# Side chain by side chain: a minibinder for Immunity protein 50

A tryptophan sits in a loop of Immunity protein 50, carrying the largest ring system an amino acid can offer. The surrounding site combines beta strands, a stretch of helix and other loops, with a mixture of nonpolar, polar and positively charged side chains. This was the target for a 64-residue minibinder.

Target sequence: MQVTEVLDALAALYRACDHPDVVEVSRYGRDTKPGGQSPPGVKLTYQSGSSALLSATSEPRPVPAPVSLPAEMPPPTRRAIRMLVFTTQLLDFARPPIFKGWETCDLPGVWLSPSALRINCADGATVYLHVTVASGASREPETDPYPDYRFPKGSAPGLR

Starting binder sequence: MSELDRVQEEVYRRLVAAGIIEEEDGYVSKDDAFDVLEEFGGRLSEEDRRLVERLIRLYEEAEQ

All structures and binding outcomes described here were computed, not measured. Each variant carried a single mutation in the binder and was compared with the baseline, the best design up to that point.

## 1. Ile20Met

Ile20Met, in a binder loop, was predicted to bind worse than the starting design. It exchanged a branched hydrophobic side chain for a more flexible one. Neither design could be placed reliably on the target, so there were no contacts to explain the difference. The starting design remained the baseline.

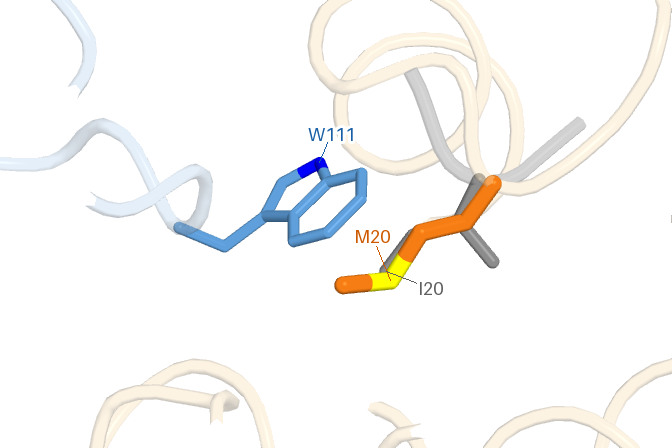
Ile20Met near target Trp111, with the old binder laid onto the new pose, the old side chain in gray, the new one in orange and the target in blue. Only one of the repeated predictions is pictured each time, with dashes for its possible hydrogen bonds; the discussion ignores those that don't recur across predictions.

## 2. Asp25Ile

Further along the loop, Asp25Ile gave far higher predicted affinity. The binder now took up a well-defined position, with a hydrogen bond between the backbones of its Ile25 and target Trp111. Aspartate has the same backbone groups, so the side chain's role was probably indirect: a nonpolar residue may have let the loop settle where a charge was costly to bury. This variant became the baseline.

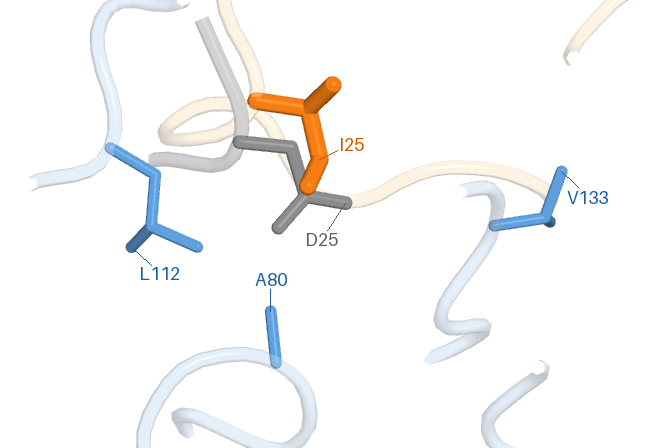
Asp25Ile with target Ala80, Leu112 and Val133.

## 3. Asp35Ile

Asp35Ile, in the binder's second helix, was predicted to boost binding. The aspartate had hydrogen-bonded to target Ser38 and Thr132 and touched Leu53. Isoleucine kept a backbone bond to Ser38 and nestled among target Tyr28, Pro39, Thr132 and Val133.

Covering this largely nonpolar patch apparently outweighed the lost polar contacts, which included the bond between binder Ile25 and target Trp111. Ile35 was carried forward.

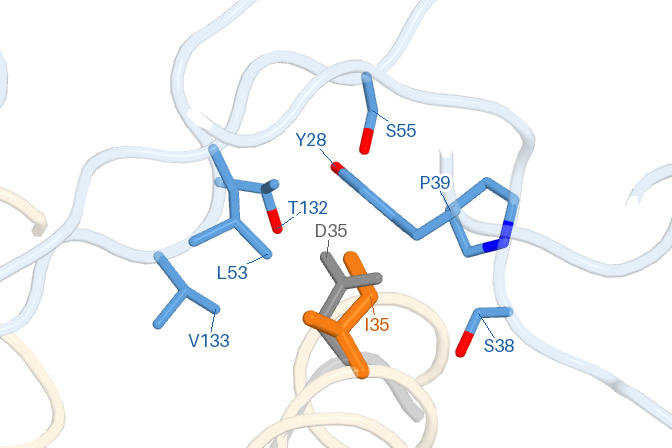
Asp35Ile among target Tyr28, Ser38, Pro39, Leu53, Thr132 and Val133.

## 4. Ile25Met

Predicted affinity was about the same with the loop mutation Ile25Met. Isoleucine had only grazed target Ala80, Val110, Trp111, Val131 and Thr132, whereas methionine rested more fully against the last two. Nonpolar character may have mattered more here than exact shape. The baseline kept Ile25.

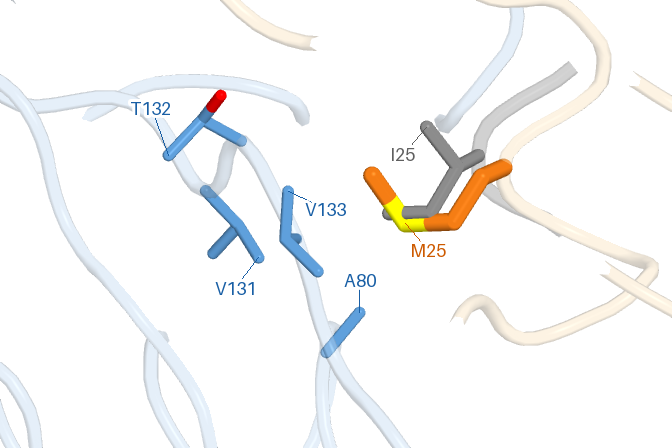
Ile25Met beside target Ala80, Val131, Thr132 and Val133.

## 5. Asp32Thr

In the second helix, Asp32Thr left predicted binding essentially unchanged. Aspartate had touched target Thr132 and hydrogen-bonded to it, and threonine bonded to that residue's backbone. A neutral polar group seemed an adequate substitute for the charge, but with no clear gain, Asp32 stayed.

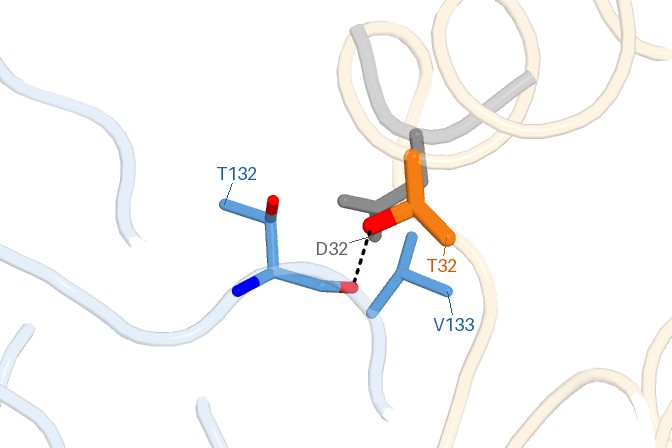
Asp32Thr with target Thr132 and Val133.

## 6. Glu22Asp

The loop variant Glu22Asp was expected to bind about as well as the baseline. Glutamate had reached the backbone of target Arg79 and Ala80. Aspartate, a carbon shorter, hydrogen-bonded to the backbone of target Gly136 and Ala137 instead. Meanwhile binder Glu24 took over the bonds to Arg79 and Ala80, which may explain the even result. Glu22 was retained.

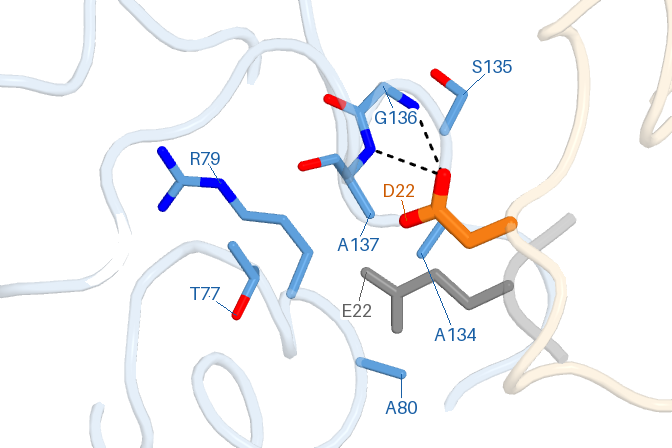
Glu22Asp with target Arg79, Ala80, Ala134, Gly136 and Ala137.

## 7. Glu38Lys

With Glu38Lys in the second helix, predicted affinity decreased sharply. Glutamate had lain against target Gly36, hydrogen-bonding to the backbone of Gln37 and Ser38 and to the Ser38 side chain. With lysine, the binder no longer had a reliable modelled position.

A carboxylate accepts hydrogen bonds from backbone amides and hydroxyls, which lysine's positively charged tip cannot do. The mutation probably removed an anchor, and it was dropped.

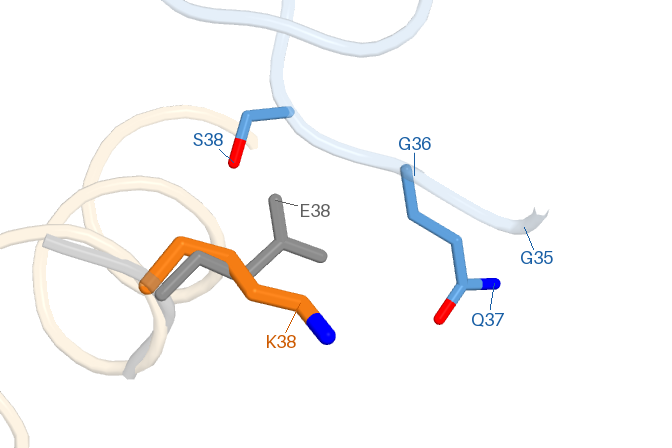
Glu38Lys beside target Gly35, Gly36, Gln37 and Ser38.

## 8. Tyr27Pro

Tyr27Pro, in the loop, was expected to make a stronger binder. Tyrosine had merely brushed target Gly109 and Val110, while proline sat against Trp111. Elsewhere, binder Tyr12 also met Trp111, binder Ile25 reached target Ala80, and binder Ile21 formed a backbone hydrogen bond with target Ala134.

Proline's ring pairs well with aromatic surfaces and restricts the backbone, so it may have both supplied a contact and organized the loop. Pro27 joined Ile25 and Ile35 in the baseline.

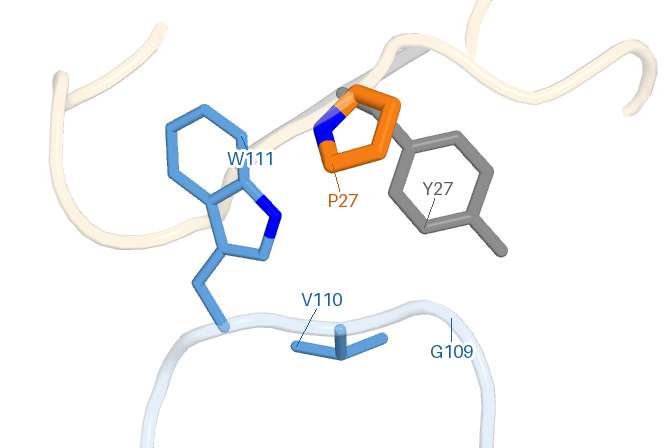
Tyr27Pro with target Gly109, Val110 and Trp111.

## 9. Glu39Val

Glu39Val, in the second helix, made little difference to predicted affinity. Glutamate had leaned on target Tyr28 and formed a salt bridge with Lys43. Valine touched both, along with target Leu53, but could not pair with the charge. The added nonpolar contact may have offset the lost salt bridge, though neighbouring hydrogen bonds also shifted. Glu39 stayed.

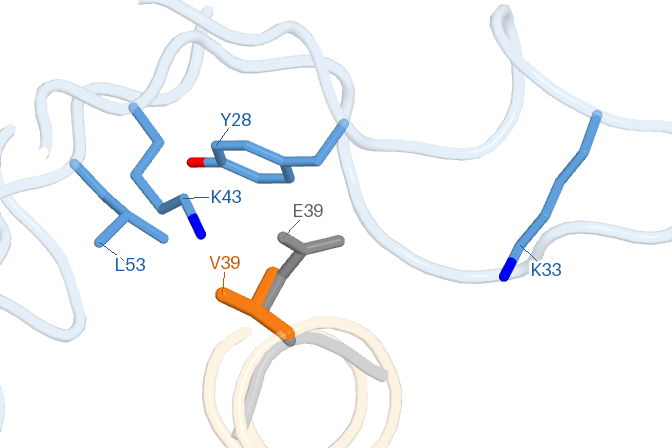
Glu39Val among target Tyr28, Lys33, Lys43 and Leu53.

## 10. Gly19Thr

Predicted binding held steady with Gly19Thr in the loop. The backbone hydrogen bond to target Gly136 survived, and threonine added a contact with Ser138, while binder Ile25 shifted from target Ala80 to Val131. There appeared to be room for a small side chain but no net reward, so the baseline kept glycine.

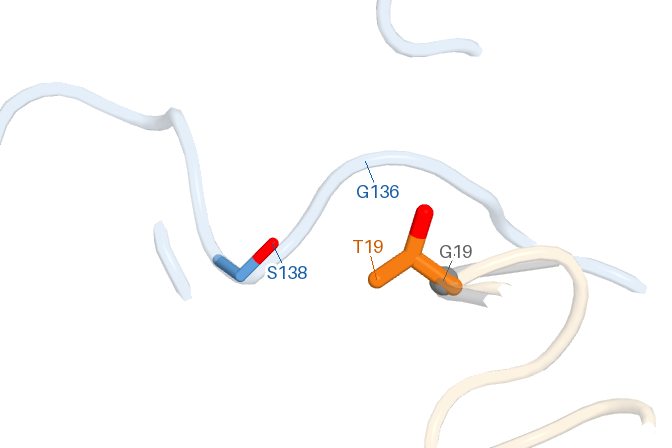
Gly19Thr near target Gly136 and Ser138.

## 11. Gly26Val

The loop mutation Gly26Val was predicted to diminish binding. Glycine had made only glancing contact with target Trp111, whereas valine pressed against it and bonded to its backbone. However, binder Tyr12 lost touch with that tryptophan, and backbone bonds disappeared between binder Ile21 and target Ala134 and between binder Glu24 and target Leu112.

Valine branches right next to the backbone and may have distorted the loop, costing more than it gained locally. Gly26 was kept.

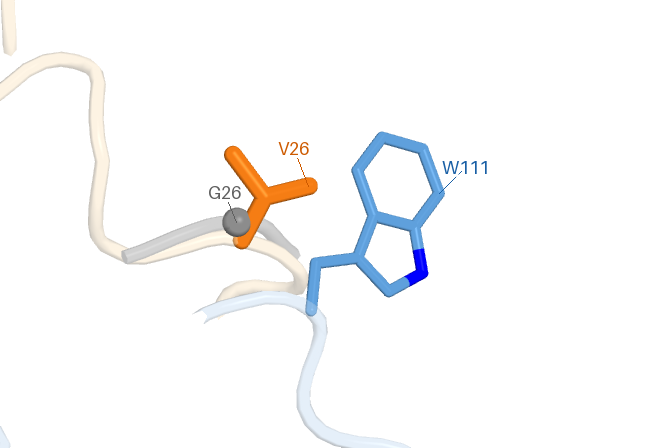
Gly26Val beside target Trp111.

## 12. Ile20Leu

Ile20Leu left predicted affinity roughly where it was. Isoleucine had joined the loop to target Ser135 through a backbone hydrogen bond, while leucine only skimmed Val133, Ala134 and Ser135. Binder Ile25 gained a contact, but Tyr12 and Ile21 lost some, so the contacts did not readily explain the tie. The baseline was unchanged.

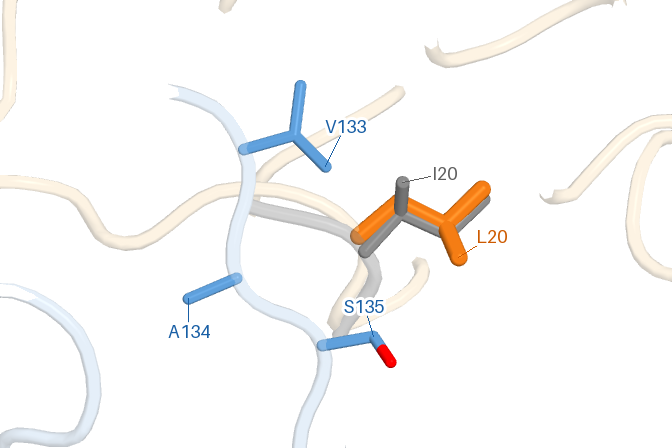
Ile20Leu with target Val133, Ala134 and Ser135.

## 13. Ile35Tyr

Ile35Tyr, in the second helix, was predicted to bind far worse. Tyrosine touched target Leu53 and Thr132, but gave up isoleucine's contacts with Tyr28, Pro39 and Val133 and the backbone bond to Ser38. Its long, flat, hydroxyl-tipped ring probably fitted poorly in a space suited to a compact aliphatic group. Ile35 remained.

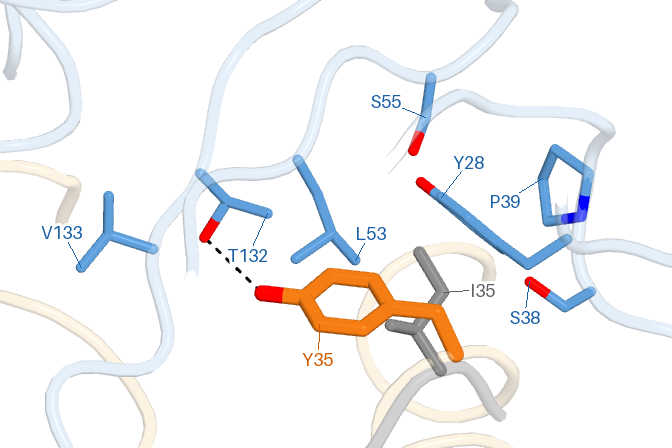
Ile35Tyr among target Tyr28, Ser38, Pro39, Leu53, Thr132 and Val133.

## 14. Pro27Val

Predicted affinity was lower with Pro27Val. Proline's contact with target Trp111 vanished, and valine found no lasting partner. Binder Ile21 and Glu24 also lost their backbone bonds to the target, although Glu22 gained one. Since valine is nonpolar and similar in size, the result suggested that proline's ring and its constraint on the loop were what counted. Pro27 stayed.

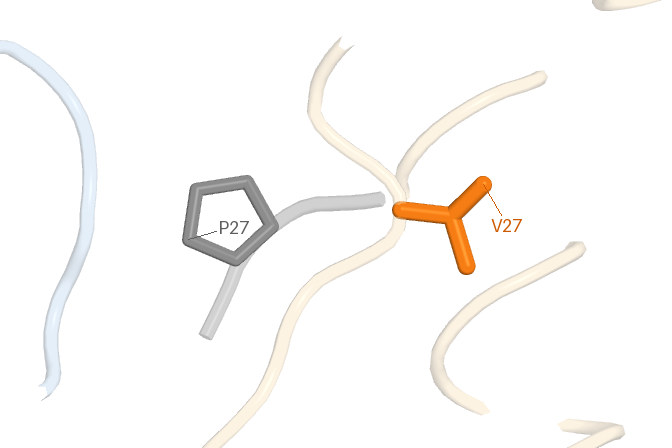
Pro27Val with the old binder laid onto the new pose and no target residue close enough to draw.

## 15. Asp32Asn

The helix variant Asp32Asn was predicted to bind much like the baseline. Aspartate had hydrogen-bonded to target Thr132 and touched Val133. Asparagine, its neutral counterpart, contacted both and bonded to the Thr132 backbone. As with threonine, the charge looked dispensable, but the mutation was not adopted.

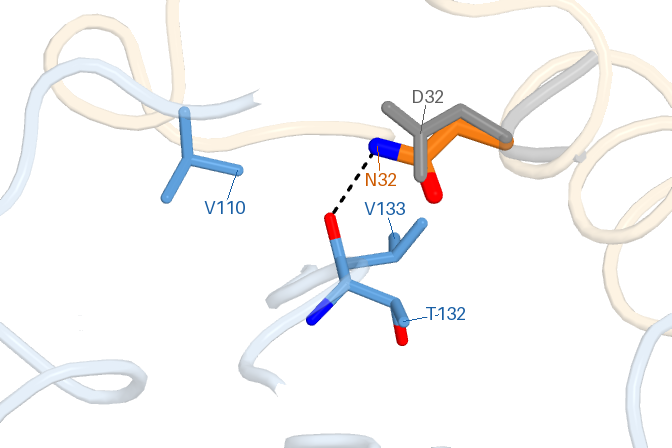
Asp32Asn with target Val110, Thr132 and Val133.

## 16. Ile20Met

Made on the current baseline, Ile20Met had no appreciable effect on predicted affinity. This loop position's backbone bond moved from target Ser135 to Ala134, while binder Ile21 lost its hold on Val133 and Ala134. The same mutation had lowered predicted affinity in the starting design, a reminder that an effect can depend on the rest of the sequence. Ile20 was retained.

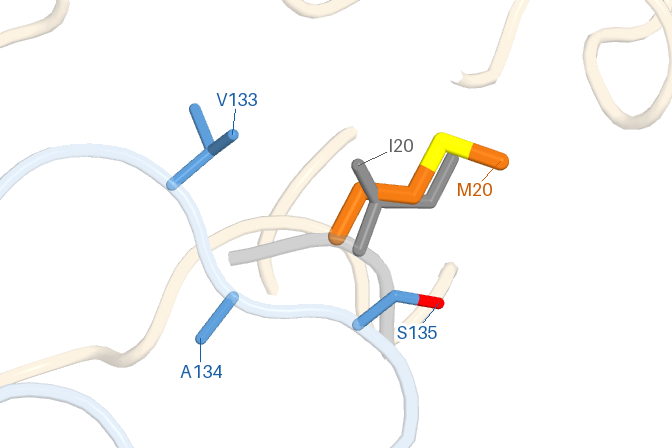
Ile20Met beside target Val133, Ala134 and Ser135.

## 17. Asp32Gln

With Asp32Gln in the second helix, expected binding strength was about the same. The longer, neutral glutamine touched target Thr132 and hydrogen-bonded to its backbone, but lacked aspartate's contact with Val133. Every side chain tried here found a bond to Thr132, which may be why they performed alike. The baseline kept Asp32.

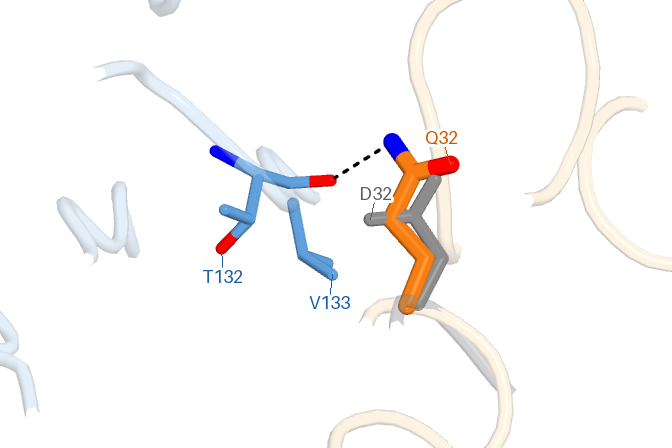
Asp32Gln near target Thr132 and Val133.

## 18. Gly26Phe

Gly26Phe, in the loop, gave a predicted affinity comparable to the baseline's. Phenylalanine turned glycine's faint contact with target Trp111 into closer packing and a backbone bond, but binder Ile25 lost its own bond to Trp111 and its contact with target Ala80.

Unlike valine, phenylalanine preserved the links from binder Tyr12 to target Trp111 and from binder Glu24 to target Leu112. Branching near the backbone may therefore have been more troublesome than bulk. Gly26 stayed.

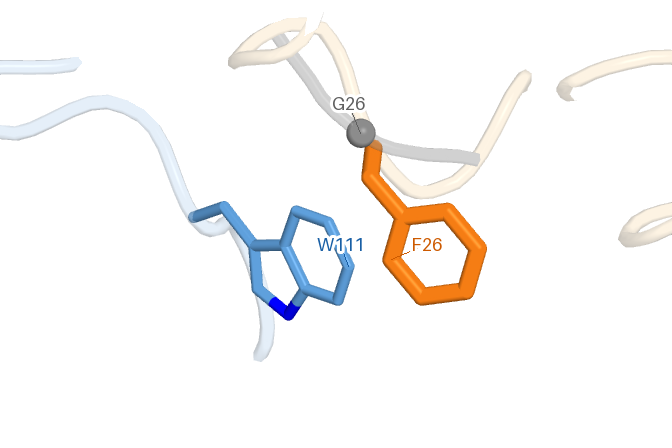
Gly26Phe beside target Trp111.

## The final design and what this target wants

The best design overall was variant 8, which combined Asp25Ile, Tyr27Pro and Asp35Ile. It had a confidently modelled interface and was predicted to bind far better than the starting design.

Final binder sequence: MSELDRVQEEVYRRLVAAGIIEEEIGPVSKDDAFIVLEEFGGRLSEEDRRLVERLIRLYEEAEQ

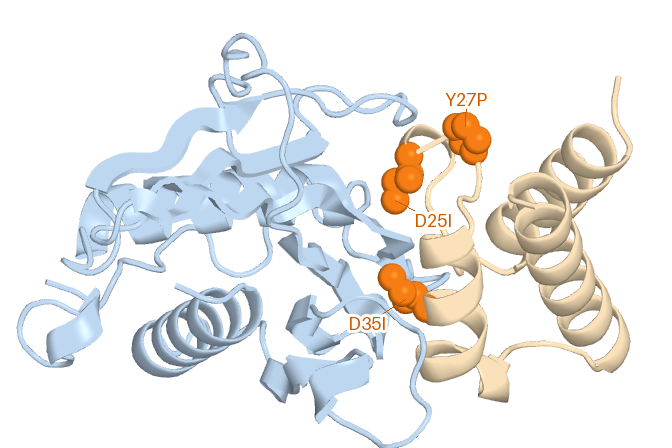
The whole final complex, with the target in pale blue, the binder in pale orange and the side chains that differ from the start as orange spheres.

The predictions favor a binder that engages this target with both a loop and a helix. In the model, the binder's loop made backbone hydrogen bonds from residues 19 to 21 to target Ala134 through Gly136, and from residues 24 and 25 to target Leu112 and Trp111. The preferred loop has a nonpolar isoleucine or methionine at 25, and a proline at 27 that joins binder Tyr12 against target Trp111.

On the binder's second helix, the predictions favor a compact hydrophobic isoleucine at 35, facing target Tyr28, Pro39 and Val133, and a glutamate at 38 to accept hydrogen bonds around target Ser38. Binder position 32 accepts several polar side chains, and positions 19, 20, 22 and 39 showed some latitude once the interface was established.

The choices to avoid, by these predictions, are aspartate at binder position 25 or 35, valine at 26 or 27, a bulky tyrosine at 35 and a positively charged lysine at 38.